Biochemist: A phenylalanine sits on a loop beside the strands of our target, the SSB domain of single-stranded DNA-binding protein from Fusobacterium nucleatum subsp. nucleatum. The binder is an 85-residue minibinder.

The target reads: MNLVVLNGRLTRDPELKFGQSGKAYSRFSIAVDRPFQSSSDKNSQTADFINCVAFGKTAEFIGEYFRKGRKILLNGRLQMSQYESEGKKITTYVVIADSVEFGE

The starting binder reads: SAAERRRRAAIEFAEEMLDFLAEMFEEIEENGSPANRRAAASKLGTHERLVRQVRGPKELGVGDAERVFDNLLEIFIVLDALLNQ

Co-folded model of the target and the binder:
């Protein structure tokens, strides 16, 4: 089982792109607040930034109704990819959003 | 059947993914850094095998269709990362 459920805010306006067949995809990033915040370390990161992609009608919905700062509730799965650059293996993870809702 | 609907959906998604990948490979070849072009090129062999599976004469079963889509999606994520560095 590979299930991710996230509630956060878009870090910027989502990208929406259409292929030649008219099918859509969207890339976006969300900030998810951490449950514990350090008051003594002002350089502590207070949120996790999660890269996400959606396809089809989900992508169109995101591109139409979501903008920077908008709350989003999504579920999907975590997808890993790897490639080599300059002799180093690069590992990338992206959440593939299967469904999204407005977060409140 | 449910399995046949899953199979057809996976094939449809794979065809859509092939369209996206063709445009992304083209963009990287035309405008990418030398390092990004090499990284994209390292995926071309796998990509060509997957194209033959989707568009070839052999009908894929549901498991193979879903595996082909997942492998294409892996390539998509790499190319997306290269284009959005």
């Amino acid at each position: 089982m590979n299930l991710v459920v996230l509630n956060g805010r878009l870090t910027r306006d989502p990208e929406l792109k259409f292929g030649q067949s008219g099918k859509a995809y969207s890339r976006f990033s969300i900030a998810v607040d951490r449950p514990f915040q350090s008051s003594s370390d002002k350089n502590s990161q207070t949120a996790d930034f999660i890269n996400c992609v959606a396809f089809g009608k989900t992508a169109e919905f995101i591109g139409e109704y979501f903008r920077k700062g908008r709350k989003i509730l999504l579920n999907g799965r975590l997808q890993m990819s790897q490639y080599e650059s300059e002799g180093k293996k690069i590992t990338t993870y992206v959440v593939i959003a299967d469904s999204v809702e407005f977060g409140e | 059947s449910a399995a046949e609907r899953r199979r057809r959906a996976a094939i449809e998604f794979a065809e859509e993914m092939l369209d996206f990948l063709a445009e992304m490979f083209e963009e990287i070849e035309e405008n990418g850094s030398p390092a990004n072009r090499r990284a994209a090129a390292s995926k071309l062999g796998t990509h060509e095998r997957l194209v033959r599976q989707v568009r070839g004469p052999k009908e894929l079963g549901v498991g193979d269709a879903e595996r082909v889509f997942d492998n294409l999606l892996e390539i998509f994520i790499v190319l997306d990362a290269l284009l959005n560095q």

How do they meet?

Structural biologist: Every structure and binding outcome here comes from computation, with nothing measured. The binder's first helix lies against that phenylalanine, target Phe55, and the stretch around target Lys23. Its third helix crosses the strands, meeting target Tyr25, Ser81 and Tyr83, and its second also reaches Tyr83.

Biochemist: With that as the baseline, what comes of editing the binder's phenylalanine 13 to leucine, phenylalanine 76 to tryptophan and asparagine 84 to histidine?

Structural biologist: Computed binding goes up, and this mutant becomes the baseline. On the third helix, the larger Trp76 keeps target Tyr25, Val53 and Phe55 and adds Arg27. Binder Leu13 reaches target Phe55, while His84, in the binder's tail, touches Arg27 without asparagine's hydrogen bond. No single edit can take the credit.

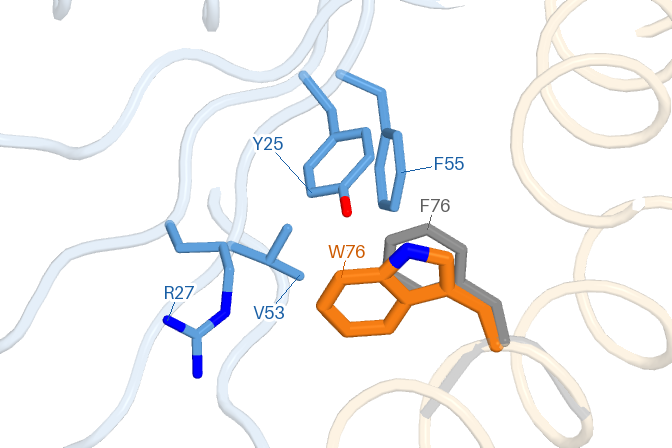
Phenylalanine 76 to tryptophan, old side chain gray and new orange, with target Tyr25, Arg27, Val53 and Phe55 in blue. Throughout, dashed lines are the polar contacts of just the one model drawn; only those that persist from model to model count as bonds in the text.

Biochemist: What about glutamate 23 to aspartate?

Structural biologist: Computed binding holds about level, so the baseline stays. Either acid on the first helix only grazes the target near Gln20, which may be why length matters little.

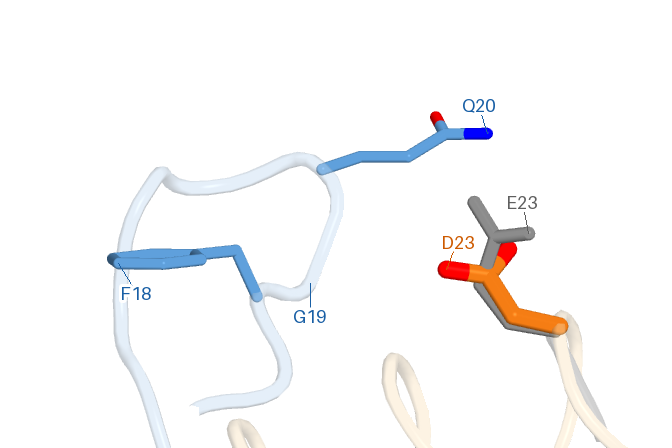
Glutamate 23 to aspartate, beside target Phe18, Gly19 and Gln20.

Biochemist: And aspartate 19 to serine?

Structural biologist: Computed binding goes down, and the edit is dropped. Serine gains a hydrogen bond to the backbone of target Gln20, but binder Leu13 and Phe20 both lose target Phe55, and Phe20 also loses Lys23. The lost packing may outweigh the bond.

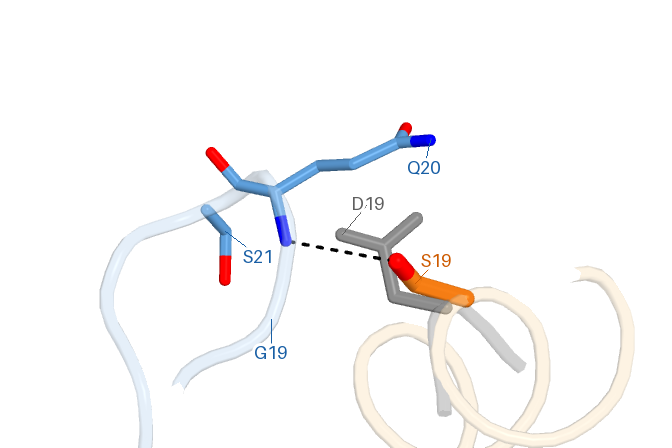
Aspartate 19 to serine, near target Gly19, Gln20 and Ser21.

Biochemist: Aspartate 70 to threonine, valine 78 to tyrosine and aspartate 80 to glutamate?

Structural biologist: Computed binding goes down sharply. In the baseline, which stands, these third-helix aspartates form salt bridges with target Arg77 and Arg27, and the valine rests against target Tyr83. The mutant cannot be placed reliably, so its contacts offer no explanation.

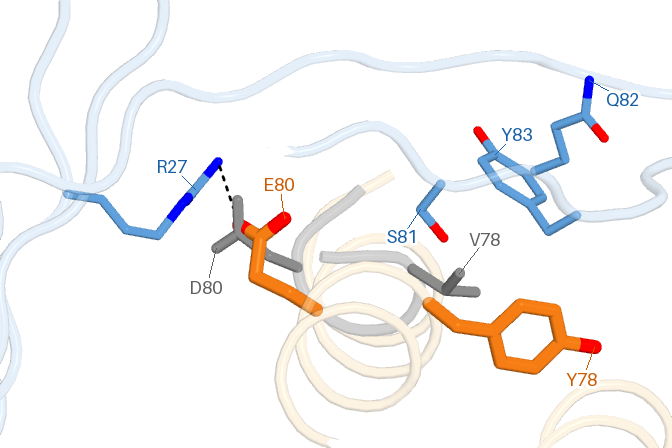
Valine 78 to tyrosine and aspartate 80 to glutamate, with target Arg27, Ser81, Gln82 and Tyr83.

Biochemist: How about lysine 43 to phenylalanine, glutamate 74 to tyrosine and tryptophan 76 to phenylalanine?

Structural biologist: Together they nudge computed binding up, making a new baseline. On the second helix, Phe43 trades a hydrogen bond to target Gln82's backbone for packing against target Tyr83. Binder Tyr74 now bonds that backbone and leans on target Ser81, while Phe76 gives up target Arg27.

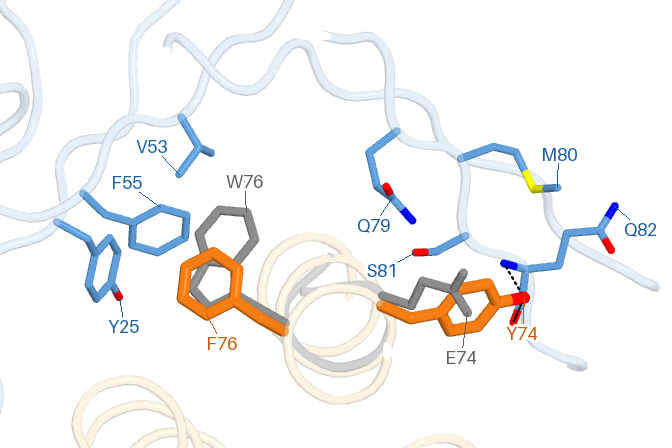
Tryptophan 76 to phenylalanine and glutamate 74 to tyrosine, with target Tyr25, Phe55, Ser81 and Gln82.

Biochemist: Glutamate 23 to aspartate, alanine 39 to valine and phenylalanine 43 to leucine?

Structural biologist: There is little change in computed binding, and none is kept. Binder Val39 settles against target Tyr83 and Ser85, and Asp23 bonds to target Gln20, but Leu43 loses the ring's contact with Tyr83. Gains and losses may cancel.

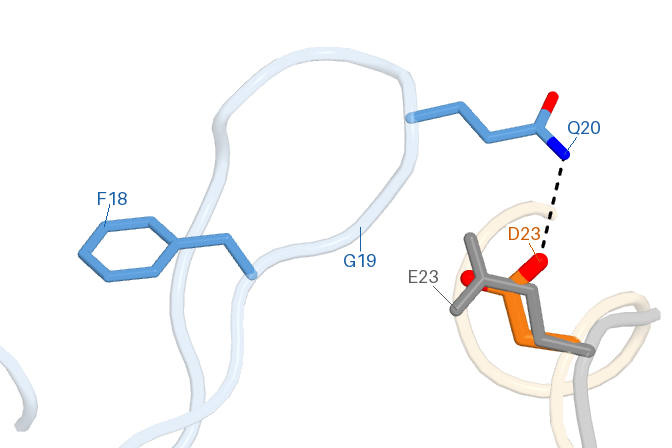
Glutamate 23 to aspartate, with target Phe18, Gly19 and Gln20.

Biochemist: What does phenylalanine 76 to tryptophan do alone?

Structural biologist: It takes computed binding up slightly and joins the baseline. The indole again reaches target Arg27 while covering Tyr25, Val53 and Phe55, suggesting that this largely hydrophobic patch suits a broader ring.

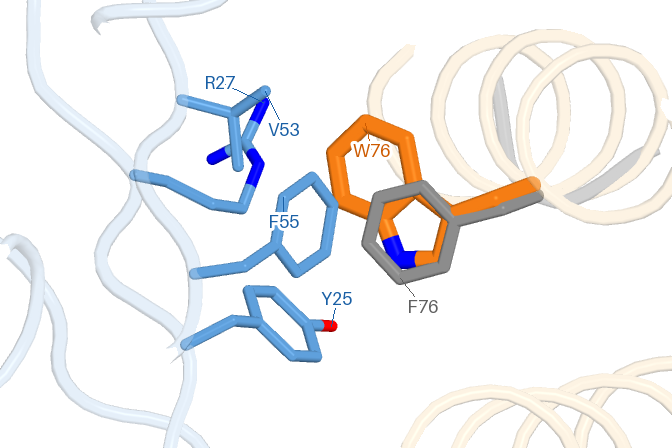
Phenylalanine 76 to tryptophan, among target Tyr25, Arg27, Val53 and Phe55.

Biochemist: And valine 78 to histidine?

Structural biologist: Computed binding goes far down, so valine stays. Its contact with target Tyr83 gives way to a complex too uncertain to interpret. Perhaps a bulky ring cannot fit here, which would also agree with the earlier mutant carrying tyrosine.

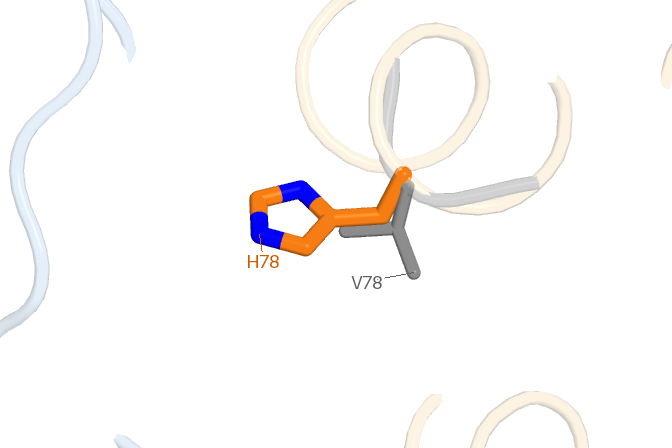
Valine 78 to histidine, with the old binder superimposed on the new pose.

Biochemist: Glutamate 23 to aspartate, paired with alanine 81 to histidine?

Structural biologist: Computed binding edges up, and both enter the baseline. On the third helix, His81 keeps alanine's contact with target Thr92 and adds Tyr83, while binder Asp23 only brushes the surface. Since aspartate alone is about neutral earlier, histidine is the likelier contributor, though it is not isolated.

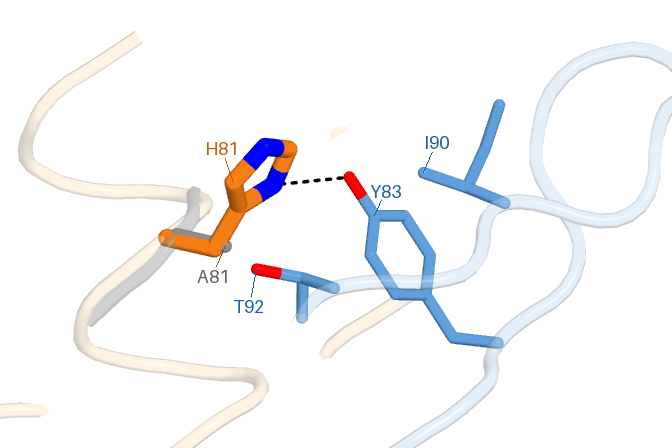
Alanine 81 to histidine, beside target Tyr83, Ile90 and Thr92.

Biochemist: Phenylalanine 20 to isoleucine, arginine 49 to leucine and valine 78 to isoleucine?

Structural biologist: That sends computed binding down, and the baseline stands. From the first helix, Phe20 spans target Phe18, Gly19, Lys23, Ala24, Tyr25 and Phe55, whereas isoleucine keeps only Tyr25. That is the likeliest cost, since binder Ile78 retains target Tyr83 and adds Ser81, and position 49 makes no lasting contact either way.

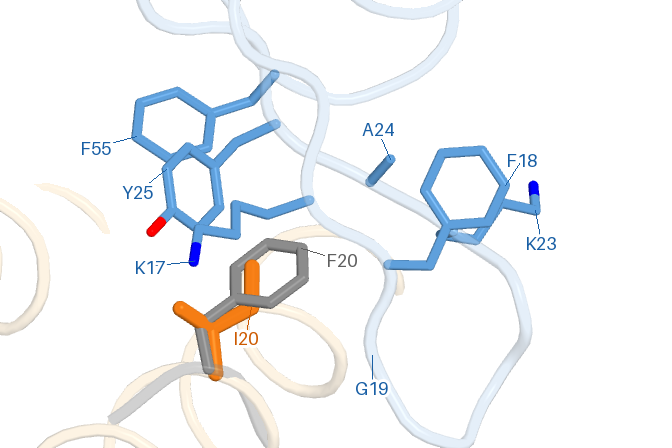
Phenylalanine 20 to isoleucine, with target Phe18, Lys23, Tyr25 and Phe55.

Biochemist: What of tyrosine 74 to glutamate, isoleucine 77 to valine and valine 78 to threonine?

Structural biologist: Computed binding goes down, so these are dropped. Binder Glu74 loses the bond to target Gln82's backbone, and Val77 keeps the same partners with less bulk. Thr78 bonds to target Ser81 but puts a hydroxyl where a methyl lay near Tyr83. Any of these could contribute.

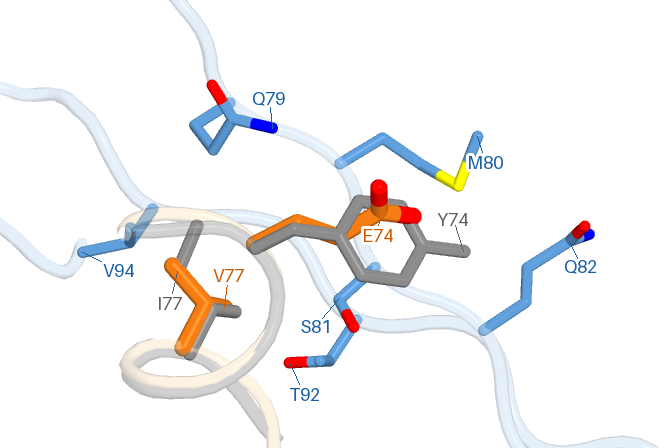
Isoleucine 77 to valine and tyrosine 74 to glutamate, near target Gln79, Ser81, Gln82 and Val94.

Biochemist: Tyrosine 74 to histidine with valine 78 to serine?

Structural biologist: This pair also brings computed binding down and is set aside. Both new side chains hydrogen-bond to target Ser81, but the bond to Gln82 disappears and binder Ala39 leaves target Tyr83. Extra polar bonds apparently cannot replace what tyrosine and valine supply.

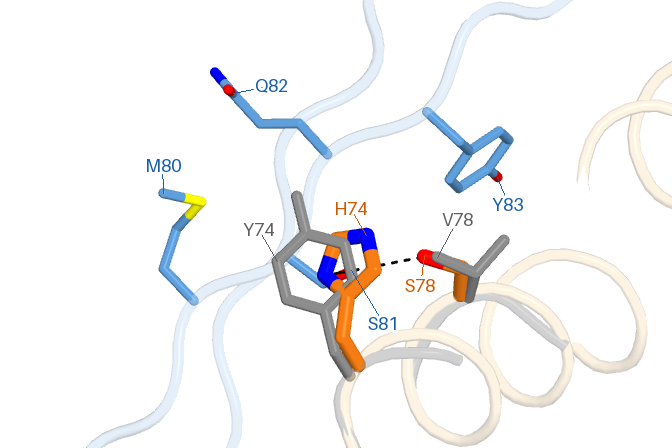
Tyrosine 74 to histidine and valine 78 to serine, along target Met80 through Tyr83.

Biochemist: Phenylalanine 20 to isoleucine, glutamate 30 to arginine and tryptophan 76 to phenylalanine?

Structural biologist: Down goes computed binding, leaving the baseline unchanged. Binder Ile20 again holds only target Tyr25, and position 30 has no stable contact before or after. Phe76 covers the same patch as tryptophan, though its smaller ring may cost a little.

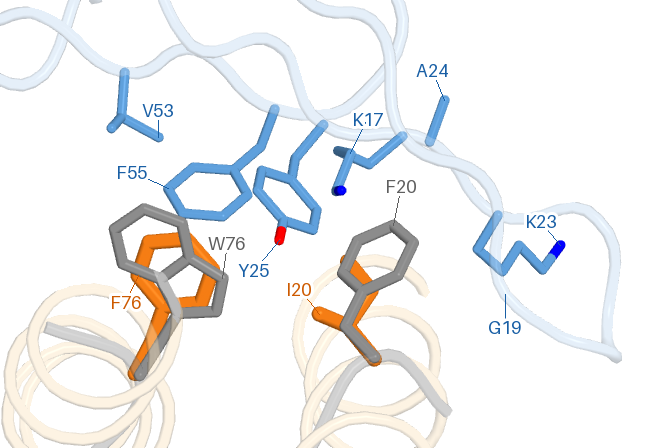
Phenylalanine 20 to isoleucine and tryptophan 76 to phenylalanine, with target Lys23, Tyr25, Val53 and Phe55.

Biochemist: And histidine 81 to tyrosine?

Structural biologist: Computed binding barely moves, so histidine remains. Tyrosine keeps target Tyr83 and Thr92 and adds Ile90, while binder Ala35 loses target Glu86. Either ring seems adequate.

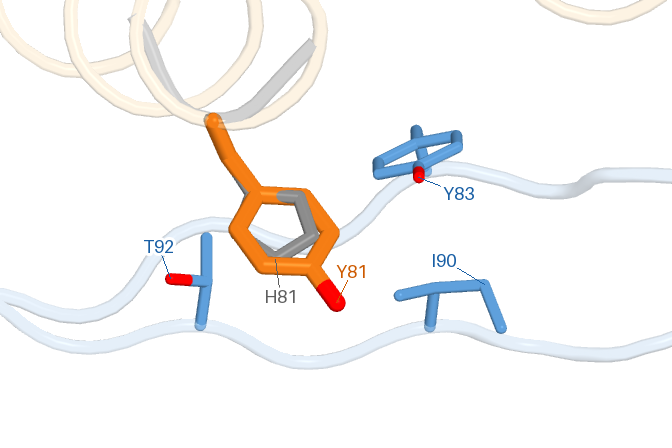
Histidine 81 to tyrosine, beside target Tyr83, Ile90 and Thr92.

Biochemist: What about phenylalanine 20 to isoleucine by itself?

Structural biologist: Computed binding goes down, and phenylalanine stays. Packing here shrinks to target Tyr25, and new salt bridges from binder Glu12 and Glu16 to target Lys23 do not compensate. A branched side chain probably cannot span this surface as a flat ring does.

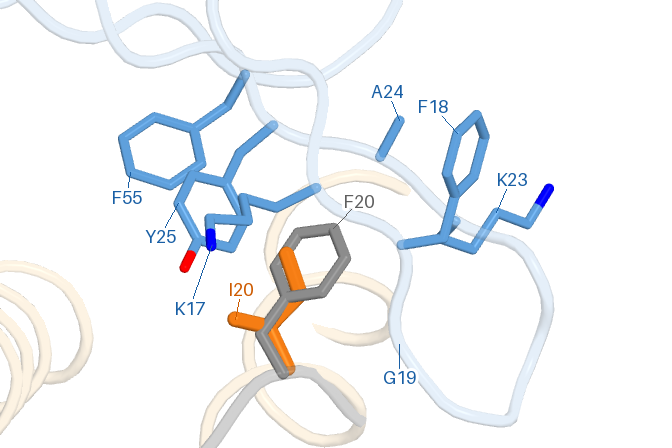
Phenylalanine 20 to isoleucine, among target Phe18, Gly19, Lys23, Ala24, Tyr25 and Phe55.

Biochemist: Isoleucine 77 to glutamine?

Structural biologist: Computed binding is essentially unchanged, and the baseline keeps isoleucine. Glutamine preserves packing against target Gln79, Ser81 and Val94 and adds hydrogen bonds to Gln79, Ser81 and Thr92. Those may merely repay the cost of stripping water from its amide.

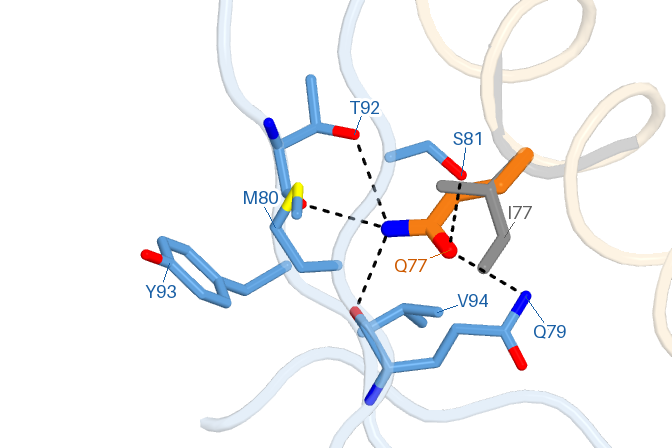
Isoleucine 77 to glutamine, with target Gln79, Ser81, Thr92 and Val94.

Biochemist: Which design comes out best overall?

Structural biologist: The current baseline, whose computed binding is far above the start's. It carries Leu13, Asp23, Phe43, Tyr74, Trp76, His81 and His84, and reads: SAAERRRRAAIELAEEMLDFLADMFEEIEENGSPANRRAAASFLGTHERLVRQVRGPKELGVGDAERVFDNLLYIWIVLDHLLHQ

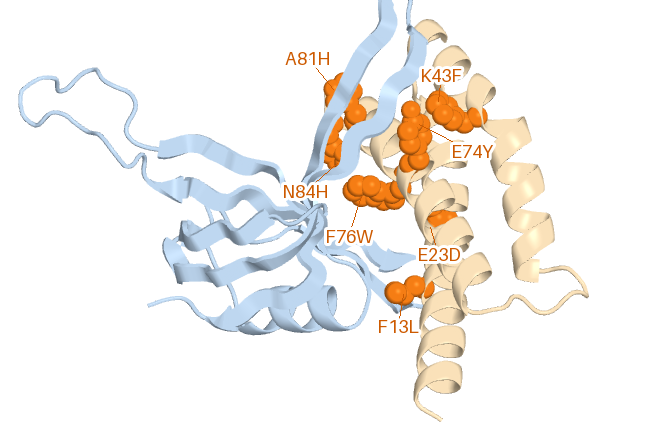
The whole final complex, target pale blue and binder pale orange, with side chains that differ from the start as orange spheres.

Biochemist: So what does this target want from a binder?

Structural biologist: The predictions favor covering two aromatic patches. Around target Tyr25 and Phe55, they prefer phenylalanine over isoleucine at binder position 20 and, slightly, tryptophan over phenylalanine at 76. Around target Tyr83, they favor a compact valine at binder 78, with histidine or tyrosine at 81. Binder Phe43 and Tyr74 are favored there too, though only as part of a combination.

Between the patches, binder position 77 accepts isoleucine or glutamine. Binder Asp70 and Asp80 pair with target Arg77 and Arg27, although their separate worth is untested. The predictions argue against losing the ring at binder 20, putting a ring at 78, or giving up packing just to add hydrogen bonds.